Scientist: The target is a putative acetyltransferase from Dielma fastidiosa.

Target sequence: METKRLILRKFAQRDLFDFFEYASQSDVGINAGWKPHVKISESFEILKNFIASDEILGIEEKASHKLIGSVGLHLDERFRRGIASRELGYVLNHDYWGHGYMSEAVSAVLYVGFVNMHLEIITCGHYPKNDRSRKVIEKNGFKYEGLIRHHSRLYTGEIMDLCQYSITREEYIQKK

Starting minibinder sequence: MTAKELLRAIKSAIKAGDDDEFMSKFADFIDLTAPDNWKQFNGMSVEERKEYAKKVIDEYIDLN

Predicted structure:
């Protein structure tokens, strides 16, 4: 799947070092709730899971052919029964922040989710201080649902609330 | 695994056409021997990494 500047595609083994680059950045994984990678072999084990998965895509920048991030629609069955739903998650290489790339990628993935996968709702959340993610979520038409108190514990031990959002298929279609 | 053992595994994986094993042992090798130099492999194809590894194997065998 292509956008103006991006190719959203399955991960491949060649992505290892581009993946390790952003997975090892101190401010990328923590905003998505996971520990920065320290070893390349650690990244390869995760990359093998991504290659085998049908829930996550790599974000390639067309101009450089570089893998700069990941975006996925993950199963989340905790709150919904009998509803086709997925949770949106994403990360972007710090050096590529501030260019609208993540919003561009999210817009494409919403199309995949609602049109190709026939999802009825997509959810997404961000930690309270993550203004970049808030802007991406809001620009893509998600509606705020509320603050989930004590949603998760980071690898650092810190307890985090989650600002939760969703967008329904009907809302997505009306917005076109 | 030692550097020598990893290079032997890499050589065998290249010969067998086993890209998964090659990438696994290549990652271990870089972690062990050159953890600060991983950026040189950004943008390399799997085949380009194999060519790099073959050069390292040849040089390592000559020294040891």
């Amino acid at each position: 799947m292509e956008t103006k500047r991006l190719i959203l595609r399955k991960f491949a083994q060649r992505d290892l070092f581009d993946f390790f680059e952003y997975a090892s950045q101190s401010d990328v994984g923590i905003n998505a709730g996971w520990k920065p990678h320290v070893k390349i072999s650690e990244s390869f084990e995760i990359l093998k899971n991504f290659i085998a998965s049908d829930e996550i895509l790599g974000i390639e920048e067309k101009a450089s052919h570089k893998l700069i991030g990941s975006v996925g629609l993950h199963l989340d069955e905790r709150f919904r029964r009998g509803i086709a739903s997925r949770e949106l998650g994403y990360v972007l290489n710090h050096d590529y922040w501030g260019h609208g790339y993540m919003s561009e990628a999210v817009s494409a993935v919403l199309y995949v989710g609602f049109v190709n996968m026939h999802l009825e709702i997509i959810t997404c959340g961000h930690y309270p201080k993550n203004d970049r993610s808030r802007k991406v979520i809001e620009k893509n038409g998600f509606k705020y649902e509320g603050l989930i108190r004590h949603h998760s514990r980071l690898y650092t031990g810190e307890i985090m609330d989650l600002c939760q959002y969703s967008i329904t298929r009907e809302e997505y279609i009306q917005k076109k | 695994m030692t550097a020598k053992e990893l290079l032997r595994a890499i050589k065998s994986a290249i010969k067998a056409g086993d890209d998964d094993e090659f990438m696994s042992k290549f990652a271990d090798f870089i972690d062990l021997t050159a953890p600060d130099n991983w950026k040189q492999f950004n943008g390399m194809s799997v085949e380009e990494r194999k060519e790099y590894a073959k050069k390292v194997i040849d040089e390592y065998i000559d020294l040891n």

All structures and binding outcomes here are computed predictions, not measurements.

Is Ala27Val, in the binder's second helix, predicted to be good or bad for binding?

Colleague: Bad. Ala27 rests against the target's Ile40 and Ser41, and with valine the model finds no reliable binding arrangement. The spot probably has room for a methyl group but not a branched side chain. The starting sequence remains the working design, the one each new variant is built on and compared with.

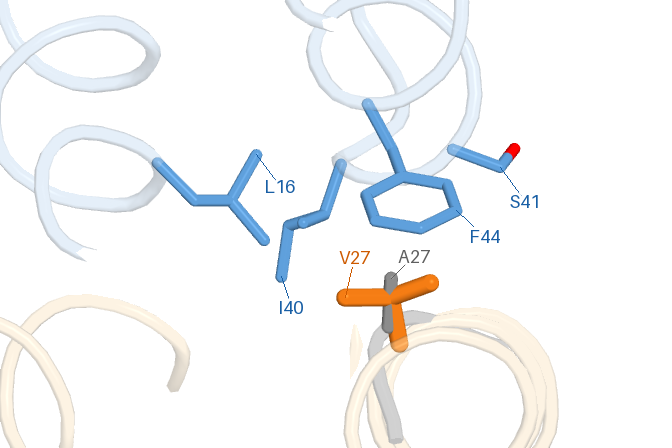
Ala27Val, with the old side chain gray, the new one orange, and target Leu16, Ile40, Ser41 and Phe44 blue. The close-ups each come from a single predicted structure, whose polar contacts are dashed; some don't hold up in repeat predictions, and the text doesn't count them.

Scientist: What is the predicted consequence of Gly43Leu, in the binder's loop?

Colleague: Decline. Gly43 only grazes the target's Asp18, and the leucine variant cannot be placed on the target with confidence. Glycine allows backbone shapes that other residues resist, so the loop may need it here. It stays.

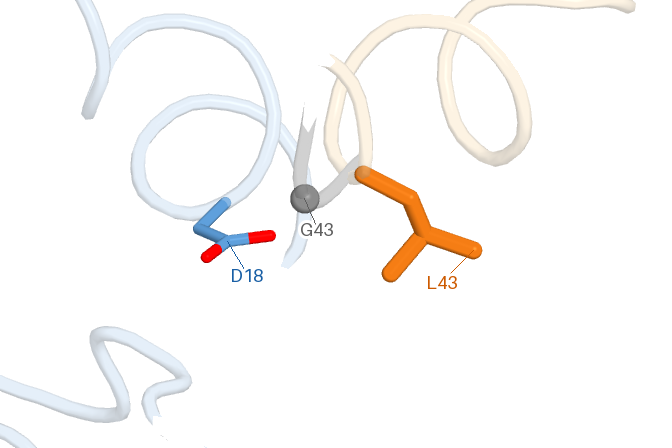
Gly43Leu, laid onto the earlier design's pose, near target Asp18.

Scientist: Would you estimate that Trp38Lys, in the same loop, improves, impairs or maintains binding?

Colleague: It likely impairs it, by the prediction. Trp38 lies against the target's Phe17, Phe20, Glu21 and Ile40, while lysine yields no dependable complex. A thin, charged chain is presumably a poor cover for this mostly nonpolar patch, even with a glutamate nearby. The replacement is dropped.

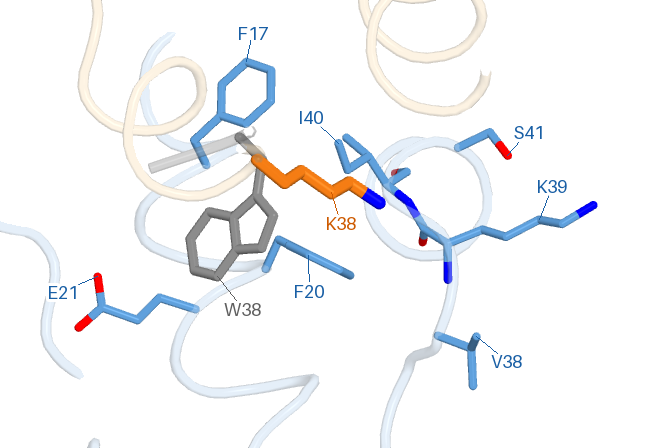
Trp38Lys, laid onto the earlier design's pose, with target residues including Phe17, Phe20, Glu21 and Ile40.

Scientist: Good or bad for modelled binding: Asn42Ile, also in the loop?

Colleague: Good. Asn42 touches the target's Phe17 and hydrogen-bonds to its Glu21. Isoleucine gives up the bond but keeps the ring contact, so better nonpolar packing may outweigh the loss. Ile42 enters the working design.

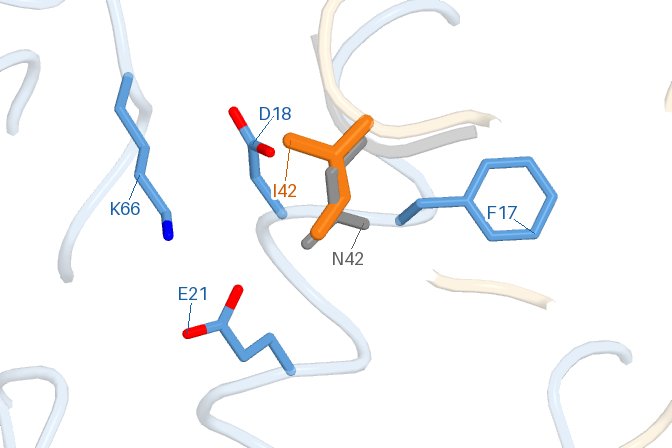
Asn42Ile beside target Phe17, Asp18, Glu21 and Lys66.

Scientist: How would you sum up its loop neighbour, Phe41Arg?

Colleague: A large predicted decline. Phe41 is one of several binder side chains gathered around the target's Phe17, and with arginine no convincing bound structure emerges. Putting a charge into that cluster in place of an aromatic ring is a plausible cause. Phe41 is retained.

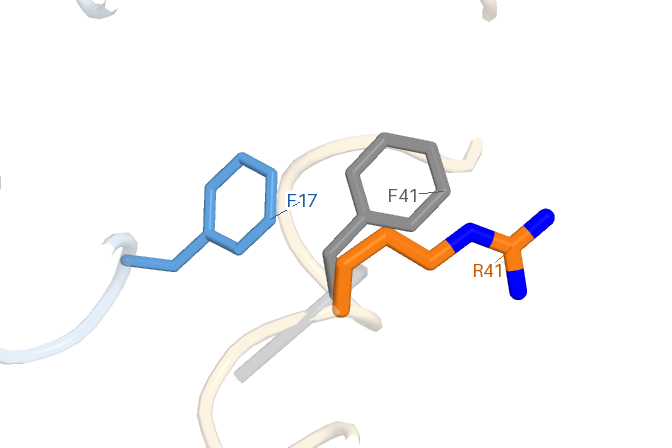
Phe41Arg beside target Phe17.

Scientist: What is your estimate for Trp38Tyr in the loop?

Colleague: It is expected to improve binding. Tyrosine keeps the contacts with target Phe17, Phe20 and Glu21, though it loses Ile40. Meanwhile binder Lys39 gains packing and a salt bridge with target Glu21, and binder Ile42 reaches target Asp18. The smaller ring may let the loop settle closer while supplying the aromatic face that lysine lacks. Tyr38 is carried forward.

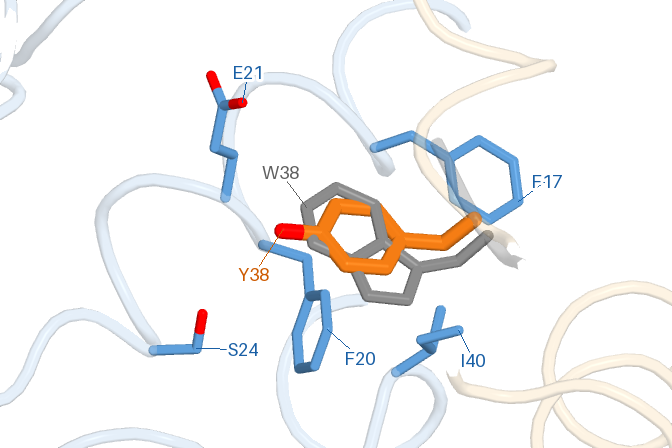
Trp38Tyr among target Phe17, Phe20, Glu21, Ser24 and Ile40.

Scientist: Is the loop replacement Ile42Val good or bad?

Colleague: Very bad, in the prediction. In the working design, Ile42 spans the target's Phe17, Asp18 and Glu21. Valine is just one carbon smaller, yet the binder's placement becomes uncertain, which suggests that reach matters here and nonpolar character alone is not enough. Valine is not adopted.

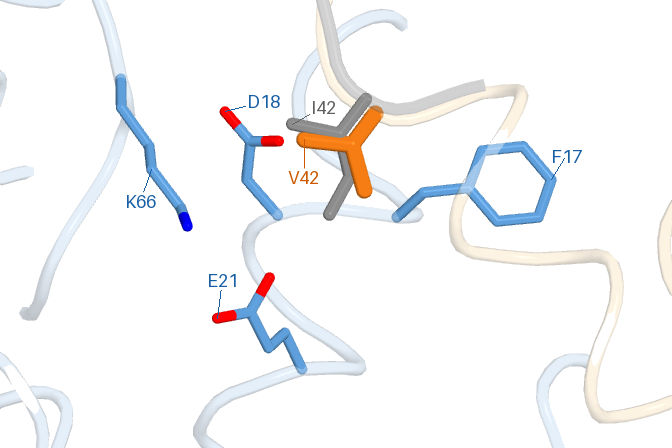
Ile42Val beside target Phe17, Asp18, Glu21 and Lys66.

Scientist: Give me a word for the computed effect of Phe26Ile, in the second helix.

Colleague: Decline, and a steep one. Phe26 meets the target's Phe17, whereas the isoleucine variant has no trustworthy fit. Isoleucine is hydrophobic too, but its shorter, branched shape probably cannot reproduce the contact between two rings. The working design keeps Phe26.

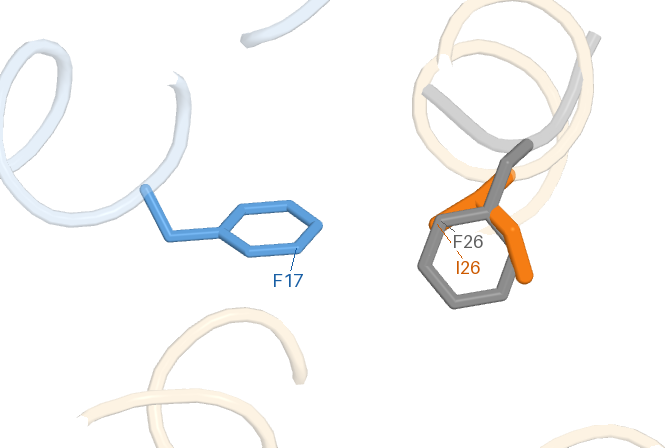
Phe26Ile beside target Phe17.

Scientist: Back in the loop, does Tyr38Arg improve, impair or maintain binding?

Colleague: It is predicted to impair it severely. Tyr38 covers target Phe17, Phe20 and Glu21, and arginine leaves the model unsure how the proteins meet. With tryptophan and tyrosine both accommodated, and lysine and arginine both unfavorable, this position appears to want a ring. Tyr38 stays.

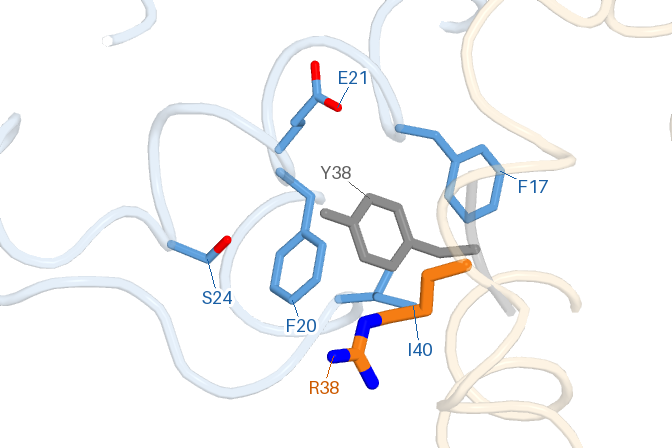
Tyr38Arg, laid onto the earlier design's pose, with target Phe17, Phe20, Glu21, Ser24 and Ile40.

Scientist: Good or bad: Asp19Asn, in the binder's second helix?

Colleague: Bad for predicted binding, by a wide margin. Either residue only brushes the target's Gln13, although elsewhere binder Lys39 loses its packing against target Glu21. The replacement removes a negative charge, but the contacts do not explain so large an effect. Asp19 is kept.

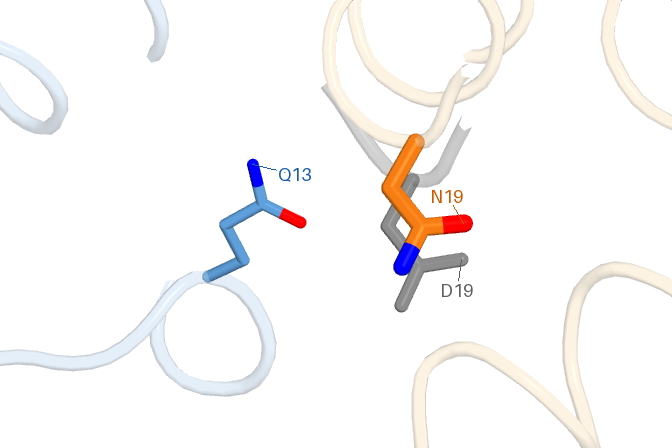
Asp19Asn near target Gln13.

Scientist: What is expected from Lys39His in the binder's loop?

Colleague: Decline. Histidine still touches the target's Glu21, but the salt bridge that lysine makes with it is gone. Histidine is shorter and mostly uncharged at neutral pH, so the lost charge pairing is a reasonable explanation. Binder Lys39 remains.

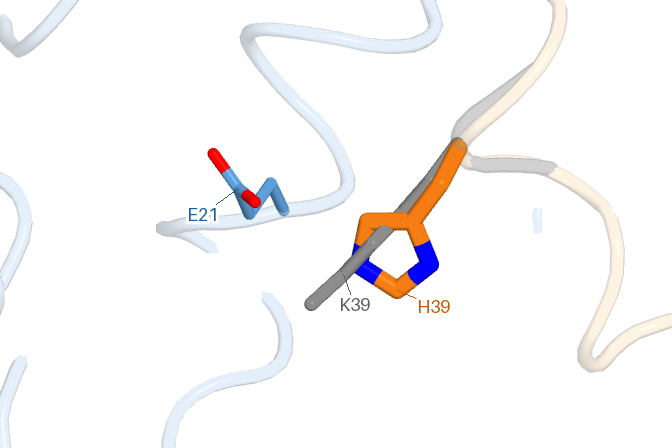
Lys39His beside target Glu21.

Scientist: How do you estimate Ile42Gln affects binding at the loop?

Colleague: It likely improves it, according to the model. Glutamine preserves isoleucine's packing against target Phe17 and Asp18, and adds hydrogen bonds to Asp18 and Glu21. Binder Lys39 loses its packing and salt bridge with that glutamate. Longer than asparagine or valine, glutamine seems able to lie along the ring while its amide reaches both acids. Gln42 joins the working design.

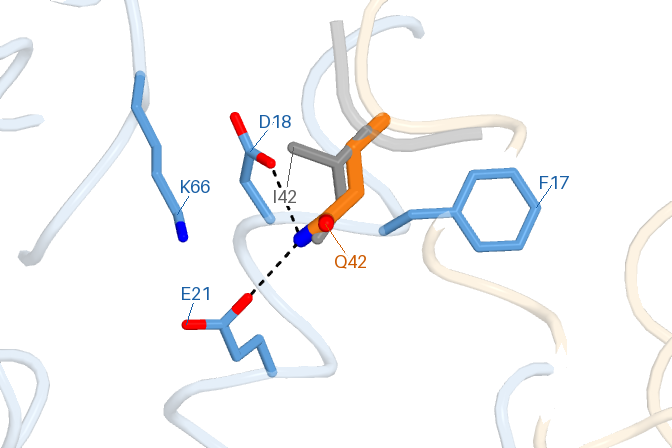
Ile42Gln beside target Phe17, Asp18, Glu21 and Lys66.

Scientist: Is Arg49Phe, in the binder's third helix, good or bad in the prediction?

Colleague: Good. Arg49 lies against the target's Arg14 and Phe17 and hydrogen-bonds to the Arg14 backbone. Phenylalanine loses that bond but keeps both packing partners. It may help by adding a ring beside Phe17, by removing a positive charge next to Arg14, or both. Phe49 is carried forward.

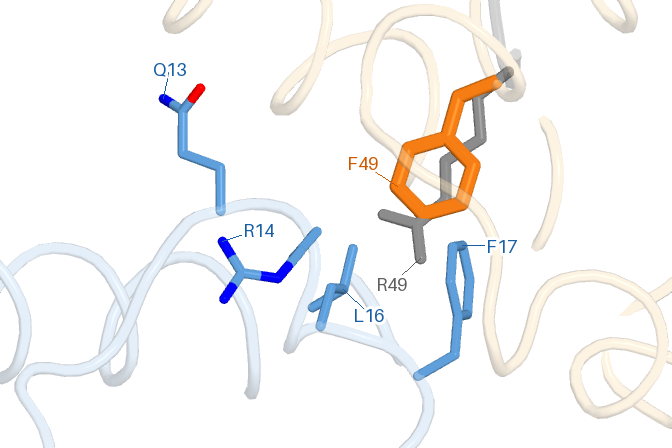
Arg49Phe with target Gln13, Arg14, Leu16 and Phe17.

Scientist: A verdict on the modelled consequence of Asn37His, in the loop?

Colleague: None, or nearly so. Neither asparagine nor histidine makes a lasting contact with the target, which fits the similar outcome. The working design keeps Asn37.

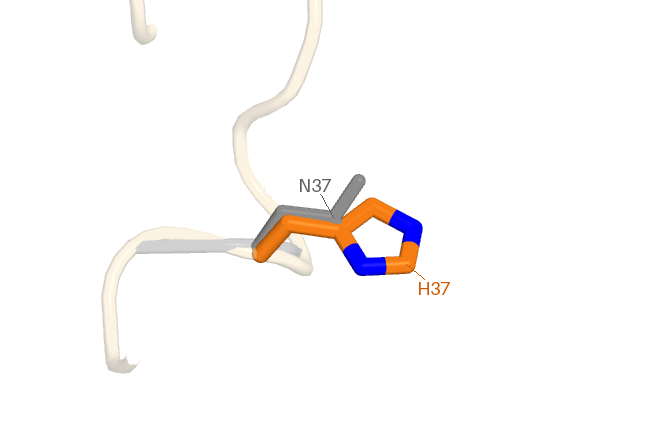
Asn37His, with no target residue close enough to be drawn.

Scientist: Would Phe49Met, in the third helix, improve, impair or maintain binding?

Colleague: It likely maintains predicted binding. Methionine loses the contact with target Arg14 but still meets Phe17. That suggests an uncharged, nonpolar side chain is what helps here, and a ring is optional. With no clear gain, Phe49 stays.

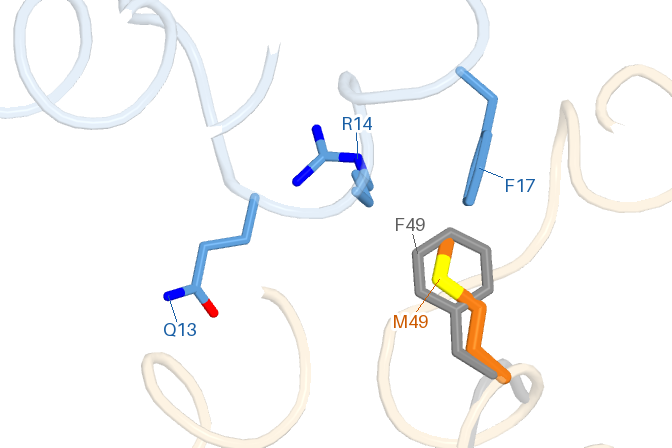
Phe49Met with target Gln13, Arg14 and Phe17.

Scientist: Good or bad for computed binding: Lys39Tyr, in the binder's loop?

Colleague: Neither. With Gln42 in place, binder Lys39 only skims the target's Glu21, and tyrosine makes no persistent contact. Unlike in the histidine variant, there is no salt bridge left to lose, which probably explains the tolerance. Lysine is retained.

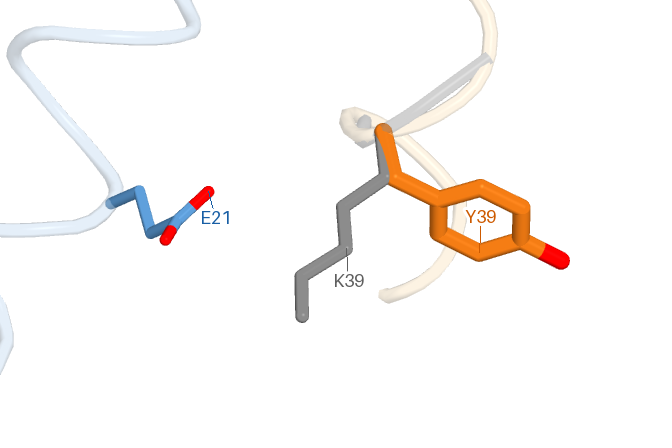
Lys39Tyr near target Glu21.

Scientist: Which design comes out best overall?

Colleague: The one carrying Trp38Tyr/Asn42Gln/Arg49Phe. It is predicted to bind far better than the starting design, and its interface is modelled with confidence.

Final sequence: MTAKELLRAIKSAIKAGDDDEFMSKFADFIDLTAPDNYKQFQGMSVEEFKEYAKKVIDEYIDLN

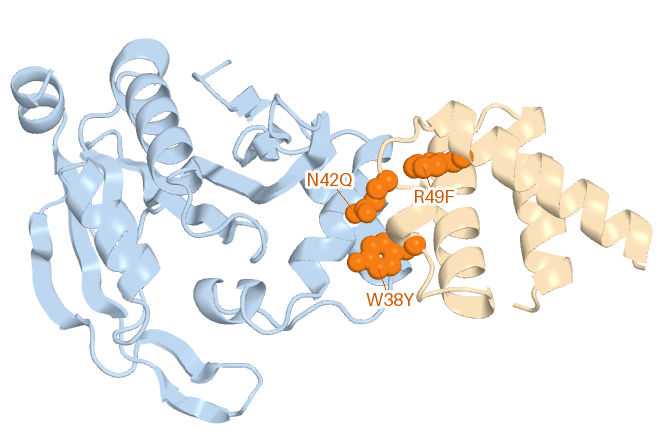
The whole final complex, with the target pale blue, the binder pale orange, and the side chains that differ from the start as orange spheres.

Scientist: So what does this target want from a binder?

Colleague: The predictions favor surrounding the target's Phe17, using binder positions 26, 38, 41, 42 and 49. They prefer phenylalanine at 26 and 41, and a ring at 38, where tyrosine outdoes tryptophan. Position 49 does well with a sizeable nonpolar residue, either phenylalanine or methionine. At 42 they favor glutamine, which combines packing with hydrogen bonds to the target's Asp18, Glu21 and Phe17 backbone.

The binder's second helix carries most of the remaining interface. Its small Ala27 fits against target Ile40 and Ser41, its Asp31 hydrogen-bonds to both, and its Ile30 also meets Ile40. Binder Met23 and Ser24 lie against target Phe44, while binder Asp20 hydrogen-bonds to target Gln13. From the third helix, Val46 touches target Gln13 and Arg14. Of these binder residues only Ala27 is varied, so the others' preferences remain open.

In the binder, the predictions argue against positive side chains at 38 or 41, isoleucine at 26, and valine at 27 or 42. They also favor leaving Gly43 and Asp19 alone, although both scarcely reach the target. Lysine at binder position 39 seems to matter only while it pairs with target Glu21, so a replacement is best judged alongside the neighbours it currently has.